Mutating a minibinder against an addiction module antitoxin

The target is an addiction module antitoxin from Gammaproteobacteria.

Target sequence: MNINFTDEFRQHVRRLGRRYRSIRGDLTSLLEQLEAGETPGDQIQGTGYTVYKARVKNSDARRGKTGGYRVIYYIQTESSVTLLAMYSKSDQADIGVEAVRRILGHHLERN

Starting binder sequence: MDYEAIYWQKDEENPNLFFMALESDDEELDVYAEKTEEGIELDGVIMFPKEGNANFLMNLTDPEDEEELKEVVRKIYEEKIAEQ

Structure prediction before any mutation:
Amino acid sequence: MNINFTDEFRQHVRRLGRRYRSIRGDLTSLLEQLEAGETPGDQIQGTGYTVYKARVKNSDARRGKTGGYRVIYYIQTESSVTLLAMYSKSDQADIGVEAVRRILGHHLERN
Amino acid sequence: MDYEAIYWQKDEENPNLFFMALESDDEELDVYAEKTEEGIELDGVIMFPKEGNANFLMNLTDPEDEEELKEVVRKIYEEKIAEQ
């Protein structure tokens, strides 16, 4: 399974990583699961594509705070997935379908 | 391959920790590093290839590549971050 990413995802990781230095280590399990062909998380309906929202632990989150990261990805082909967005629940509300559609639209038009 | 620093920042809570964004023709790196008495230690590197897959996101697996990157980071640290 090949893993791709959007420019938006890269920018999200960079912004989060400036605040949460363990972000690389926290992403490892998700990336290993995706490479193995697993599809962790809950499916997001209404986008026109097979889109998932996965939960990823935030090792830098303080004790007593809820929320980890959320990673949005979609099944691009039988052999590839594309990471669309990442955010911390402690910093913002869950992503909506329209925002996911916007990121998907930009990615598809670029290619 | 030559890297150019496109962004750098000391950590607000621990001045020995820092972040760099490095760019080459083929990739961008997000580097999380620490200044120690022994030199530069790499806490983590995320690689964003400009072409191809993101399979390189998580690891420097070759010790020679890690040492080469440490030297690049050290030079940029001395030029951009260190107080003289």

Every structure and binding outcome described here is a computational prediction, not a measurement.

1. What do the binder mutations D30M, in strand 3, and D62P, in a loop, do together? Predicted affinity rises, and this design becomes the running best. The binder's Asp30 forms a salt bridge with target Arg14, whereas Met30 lies against target Val13, Arg14 and Gly17, a helical patch that seems to suit a nonpolar chain. Pro62 only grazes target Arg24. Binder Phe56 also gains a backbone hydrogen bond with target Ile3, and neither mutation can take sole credit.

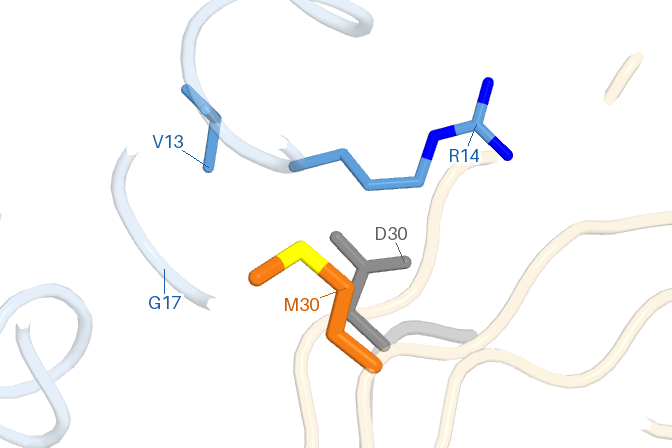
D30M beside target Val13, Arg14 and Gly17, with the old side chain gray, the new one orange and target residues blue. Throughout, dashed lines are the polar contacts of just the one model drawn; the text goes by what most predictions agree on, which may be fewer bonds.

2. How does the binder fare with L17Y in strand 2 and T61D in a loop? The calculation strongly disfavors the pair. Tyr17 rests on target Arg21 as leucine does, while Asp61 loses threonine's faint contact with target Arg24. Binder Ala33 and Asp43 lose their hydrogen bond and salt bridge to Arg21, and Phe56 its bond to target Ile3, which may explain the drop.

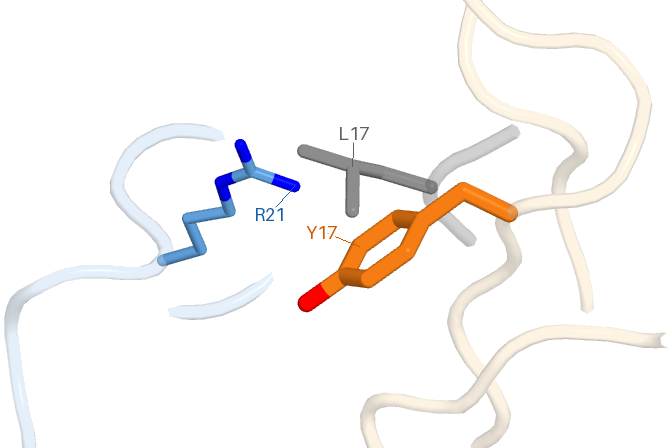
L17Y beside target Arg21.

3. What happens when L17E is combined with L57I in helix 1? Predicted affinity falls sharply. In the running best, Leu17 contacts target Arg21, and Leu57 meets target Leu31, Glu32 and Glu35. The variant cannot be placed reliably on the target, so it is unclear which leucine is missed.

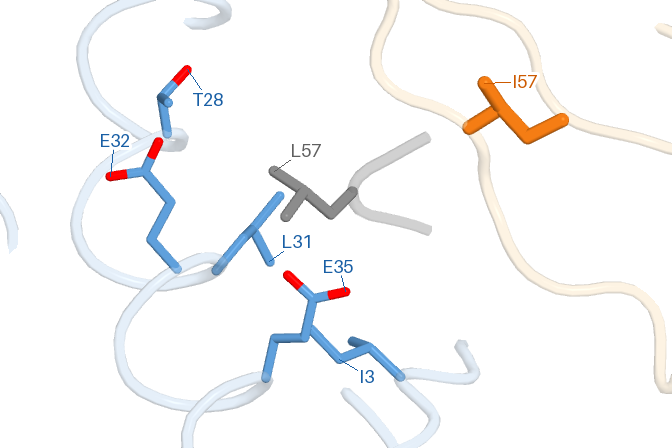
L57I, overlaid on the earlier pose, near target Leu31, Glu32 and Glu35.

4. What does M30E do on its own? It is predicted to weaken binding greatly, and no dependable bound arrangement emerges. Glutamate might seem a natural partner for target Arg14, but Met30 also covers target Val13 and Gly17. Burying a charge against that patch is probably costly, which fits the result of replacing aspartate in step 1.

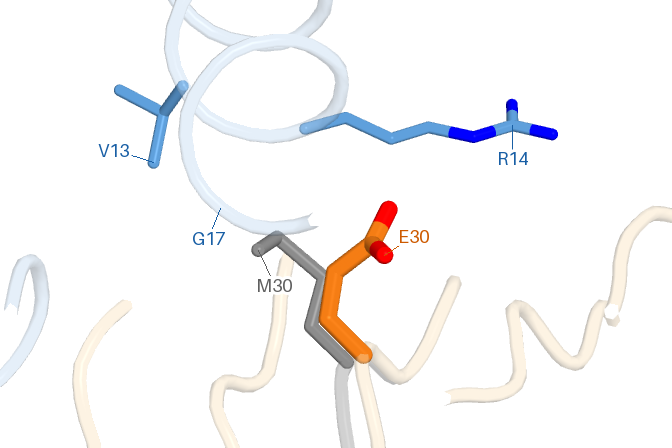
M30E with target Val13, Arg14 and Gly17.

5. What follows from E28Q in strand 3 together with N53H in a loop? The combination is predicted to be very harmful. Binder Glu28 forms salt bridges with target Arg10 and Arg14, and Asn53 sits against target Asn4. Neutral glutamine cannot keep those bridges, a plausible cause, though the variant's placement is uncertain and histidine may contribute.

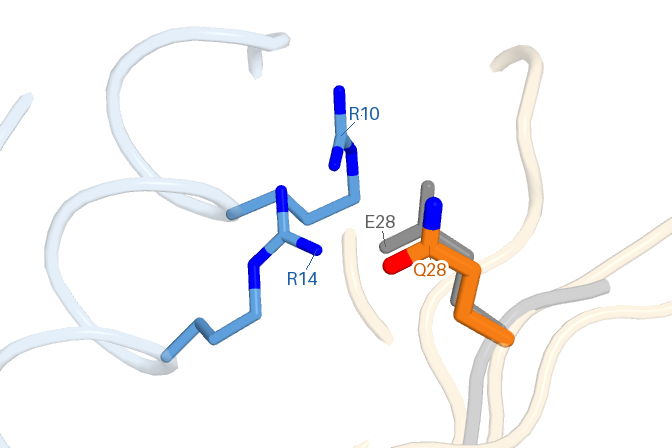
E28Q, superposed on the earlier pose, beside target Arg10 and Arg14.

6. How does the calculation treat I46F in strand 4? It is heavily disfavored. Binder Ile46 lies against target Arg24, and an aromatic ring may be too bulky for that space. With no trustworthy model of the new complex, crowding remains an inference.

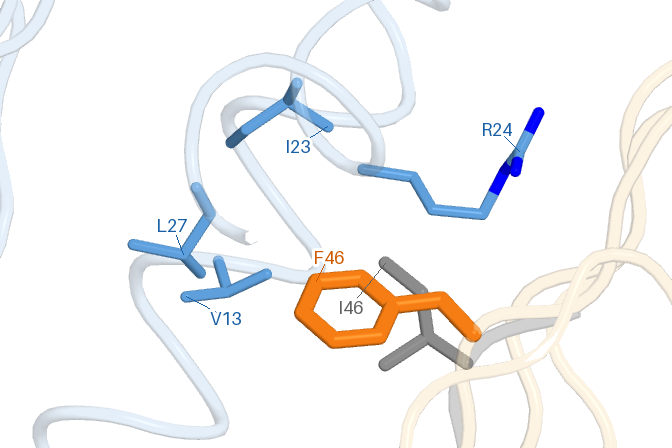
I46F among target Val13, Ile23, Arg24 and Leu27.

7. What is the effect of E28D and Y32I, both in strand 3? Predicted binding weakens severely, leaving the new contacts unresolved. Binder Tyr32 covers target Gly17 and Arg21 and hydrogen-bonds to the Gly17 backbone. Isoleucine has neither a ring nor a side-chain donor, while aspartate shortens the reach toward target Arg10 and Arg14. Either change could matter.

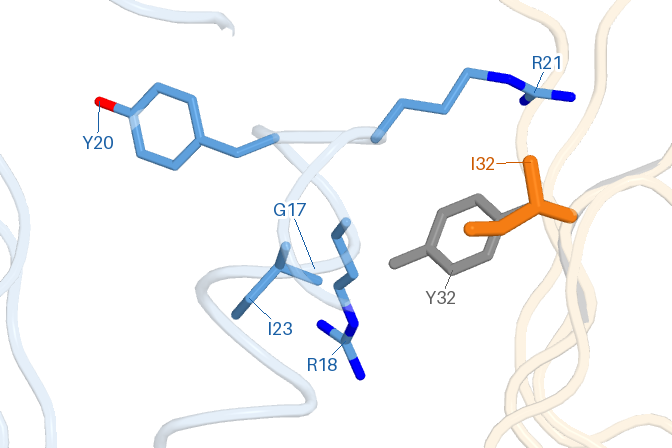
Y32I, laid onto the earlier pose, near target Gly17, Arg21 and Ile23.

8. What about Y7R in strand 1 with L57G? Predicted affinity falls steeply, and the binder finds no convincing position. Tyr7 rests on target Arg18, so an arginine here could bring like charges together. Glycine removes the side chain that meets target Leu31, Glu32 and Glu35, and may also loosen the binder's helix.

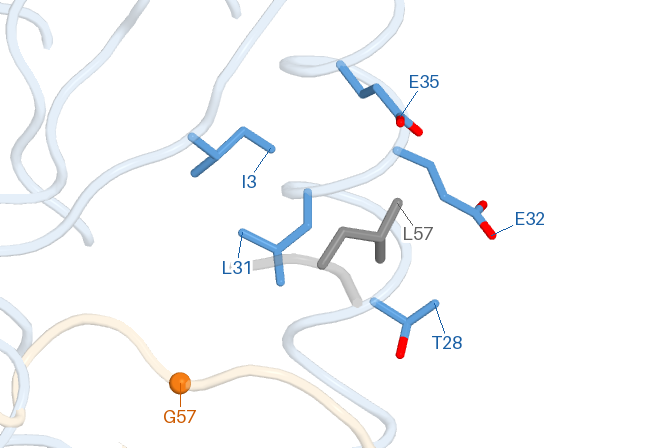
L57G, overlaid on the earlier pose, facing target Leu31, Glu32 and Glu35.

9. How do F18N in strand 2 and E28K affect the design? They are strongly disfavored by the calculation. Lysine puts a positive charge where Glu28 pairs with target Arg10 and Arg14, making repulsion plausible. Binder Phe18 has a backbone hydrogen bond to target Arg21, but the new complex is too uncertain to show its fate.

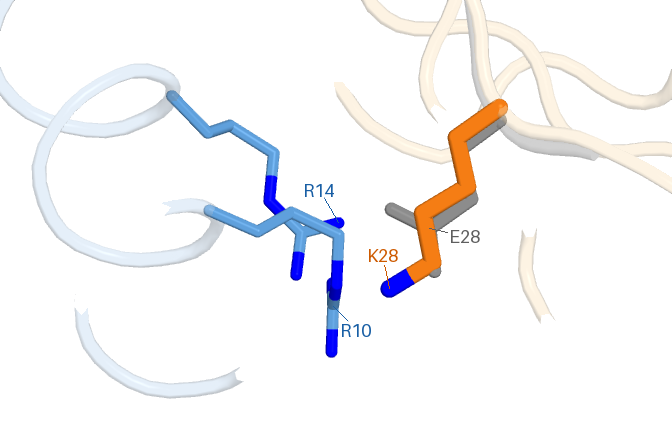
E28K, set onto the earlier pose, beside target Arg10 and Arg14.

10. What comes of Y7T with N53S? The pair is predicted to be harmless but brings no clear gain, so it is not carried forward. Thr7 hydrogen-bonds to target Arg18 and Ser53 to target Asn4, each replacing a packing contact. Binder Gln9 also bonds to Arg18, while Ala33 loses its bond to target Arg21 and Phe56 its packing against target Ile3 and Phe9. These changes may roughly cancel.

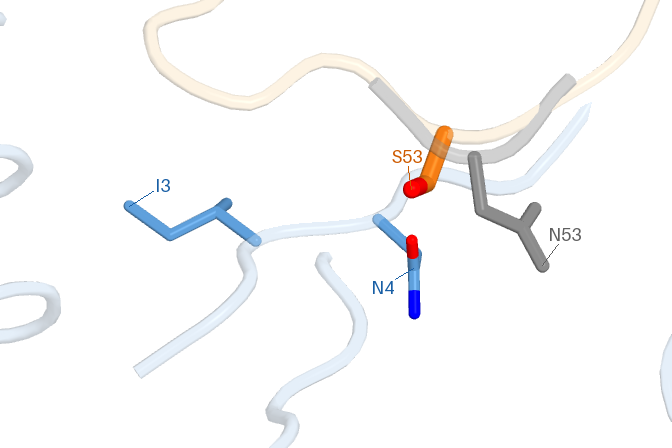
N53S beside target Ile3 and Asn4.

11. What happens when E28D is paired with V45E in strand 4? Predicted affinity falls. Asp28 keeps the salt bridges to target Arg10 and Arg14, and Glu45 keeps valine's backbone hydrogen bond to target Arg24. Binder Leu60 leaves target Leu31 as Phe48 reaches target Phe9, but the contacts do not clearly explain the decline.

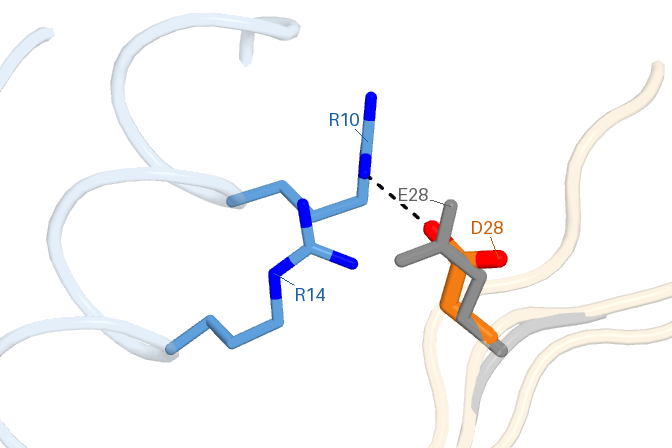
E28D with target Arg10 and Arg14.

12. What does F18E do alone? It is predicted to be very harmful, with no reliable binding geometry. Binder Phe18 bonds to target Arg21 through the backbone, which glutamate could also do, so that contact does not explain the result. The ring may instead support the binder's own fold.

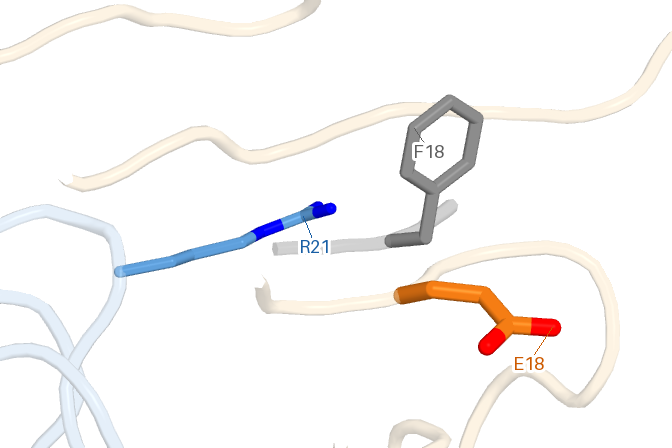
F18E near target Arg21.

13. How does the binder respond to E28M and P62L? Predicted binding is far weaker, and the new interface is undefined. Methionine cannot replace Glu28's salt bridges to target Arg10 and Arg14. Pro62 hardly reaches target Arg24, although replacing it could alter the binder's loop.

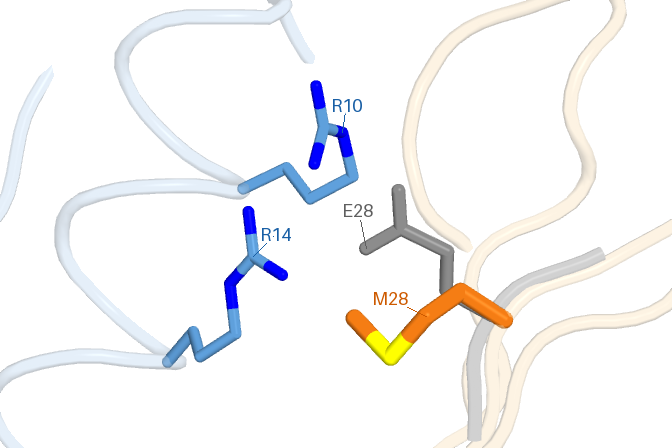
E28M, superposed on the earlier pose, near target Arg10 and Arg14.

14. What is the result of Y32W? It is predicted to strengthen binding and joins D30M and D62P in the running best. Trp32 keeps tyrosine's hydrogen bond to the target's Gly17 backbone and its contacts with Gly17 and Arg21, and also reaches target Ile23. Binder Phe19 and Ala21 settle against target Arg14. The larger ring probably fills this site better while still offering a hydrogen-bond donor.

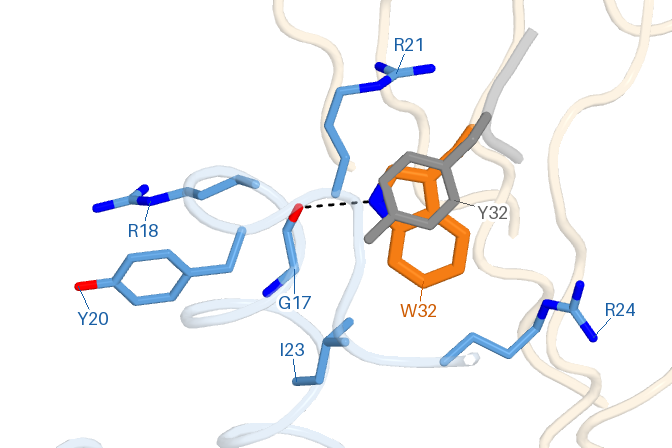
Y32W among target residues including Gly17, Arg21 and Ile23.

15. What does E28Q do by itself in this running best? Predicted affinity falls sharply. Binder Glu28 bridges to target Arg10 and Arg14, whereas Gln28 only brushes them. Since the two side chains are nearly the same size, this step points to the negative charge as the important feature.

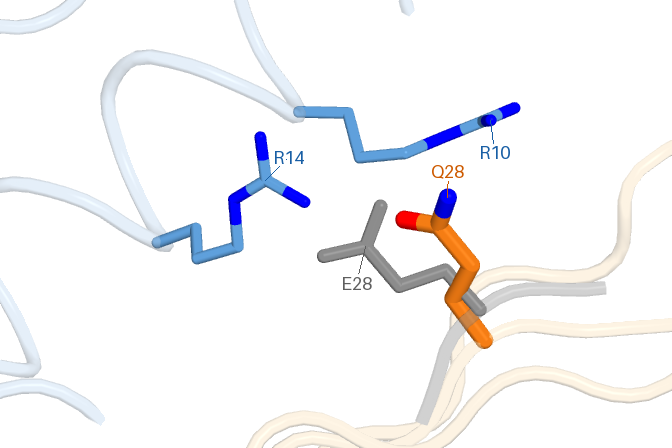
E28Q beside target Arg10 and Arg14.

16. How does F19M in strand 2 fare? The calculation disfavors it. Binder Phe19 spreads over target Arg14, Gly17 and Arg18, while Met19 only skims the latter two. Binder Ala21 also loses its packing against Arg14, and Glu28 and Met30 theirs against target Arg10. A flat, rigid ring seems to seat this helix better than a flexible chain.

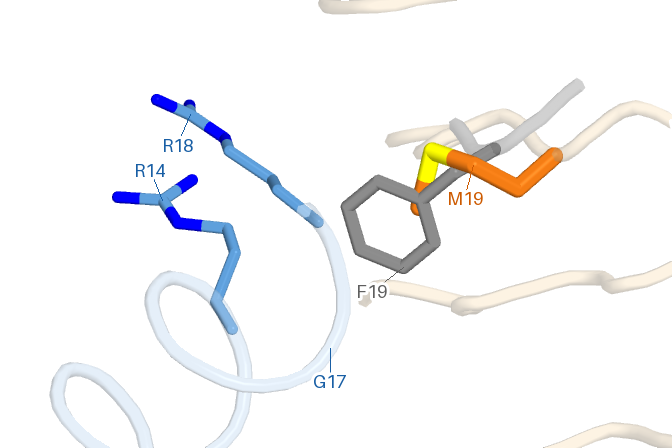
F19M against target Arg14, Gly17 and Arg18.

17. What does the loop mutation A54D bring? It is predicted to be helpful and is kept. Ala54 makes only glancing contact with target Ile3, and Asp54 is similarly marginal near target Asn2 and Ile3. Nearby, binder Asn55 gains a hydrogen bond to target Glu35 and Leu57 regains contact with it, so the benefit may be indirect, through the shape of the loop.

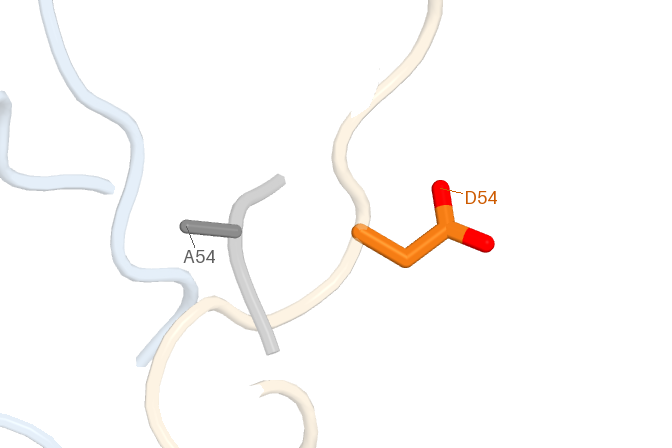
A54D, with the old binder laid onto the new pose and no target residue close enough to draw.

The best design overall carries D30M, Y32W, A54D and D62P. The calculation favors it far above the starting binder and models its interface with confidence.

Final binder sequence: MDYEAIYWQKDEENPNLFFMALESDDEELMVWAEKTEEGIELDGVIMFPKEGNDNFLMNLTPPEDEEELKEVVRKIYEEKIAEQ

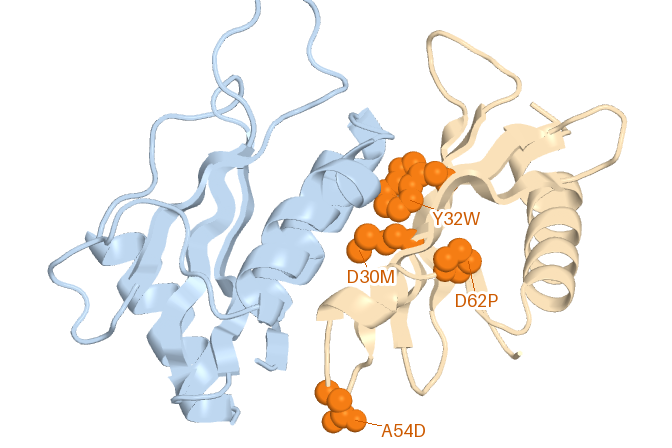
The final complex, with the target pale blue, the binder pale orange and the side chains that differ from the start as orange spheres.

Along the target's arginine-rich helix, the predictions favor a well-placed negative charge beside broad nonpolar contact. Binder Glu28 supplies the charge for target Arg10 and Arg14. For packing, the binder does best with methionine at 30, phenylalanine at 19 and tryptophan at 32, whose ring reaches target Ile23 while bonding to the Gly17 backbone.

The modelled interface also holds target Arg21 through binder Asp43 and backbone bonds from Phe18 and Ala33, and target Arg24 through backbone bonds from binder Val45 and Leu60. Binder Phe48 and Phe56, never mutated here, cover target Phe5 and Phe9. At the edge, aspartate is favored at binder position 54, and positions 7 and 53 tolerate small polar residues together.

The predictions argue against neutralizing binder Glu28, placing glutamate at 18 or 30, enlarging Ile46 to phenylalanine or trading Phe19 for methionine. They also lean toward keeping binder Leu17 and Leu57, though those are changed only alongside other mutations. Despite the target's many arginines, added negative charge is not favored in general: its predicted value depends on where it sits.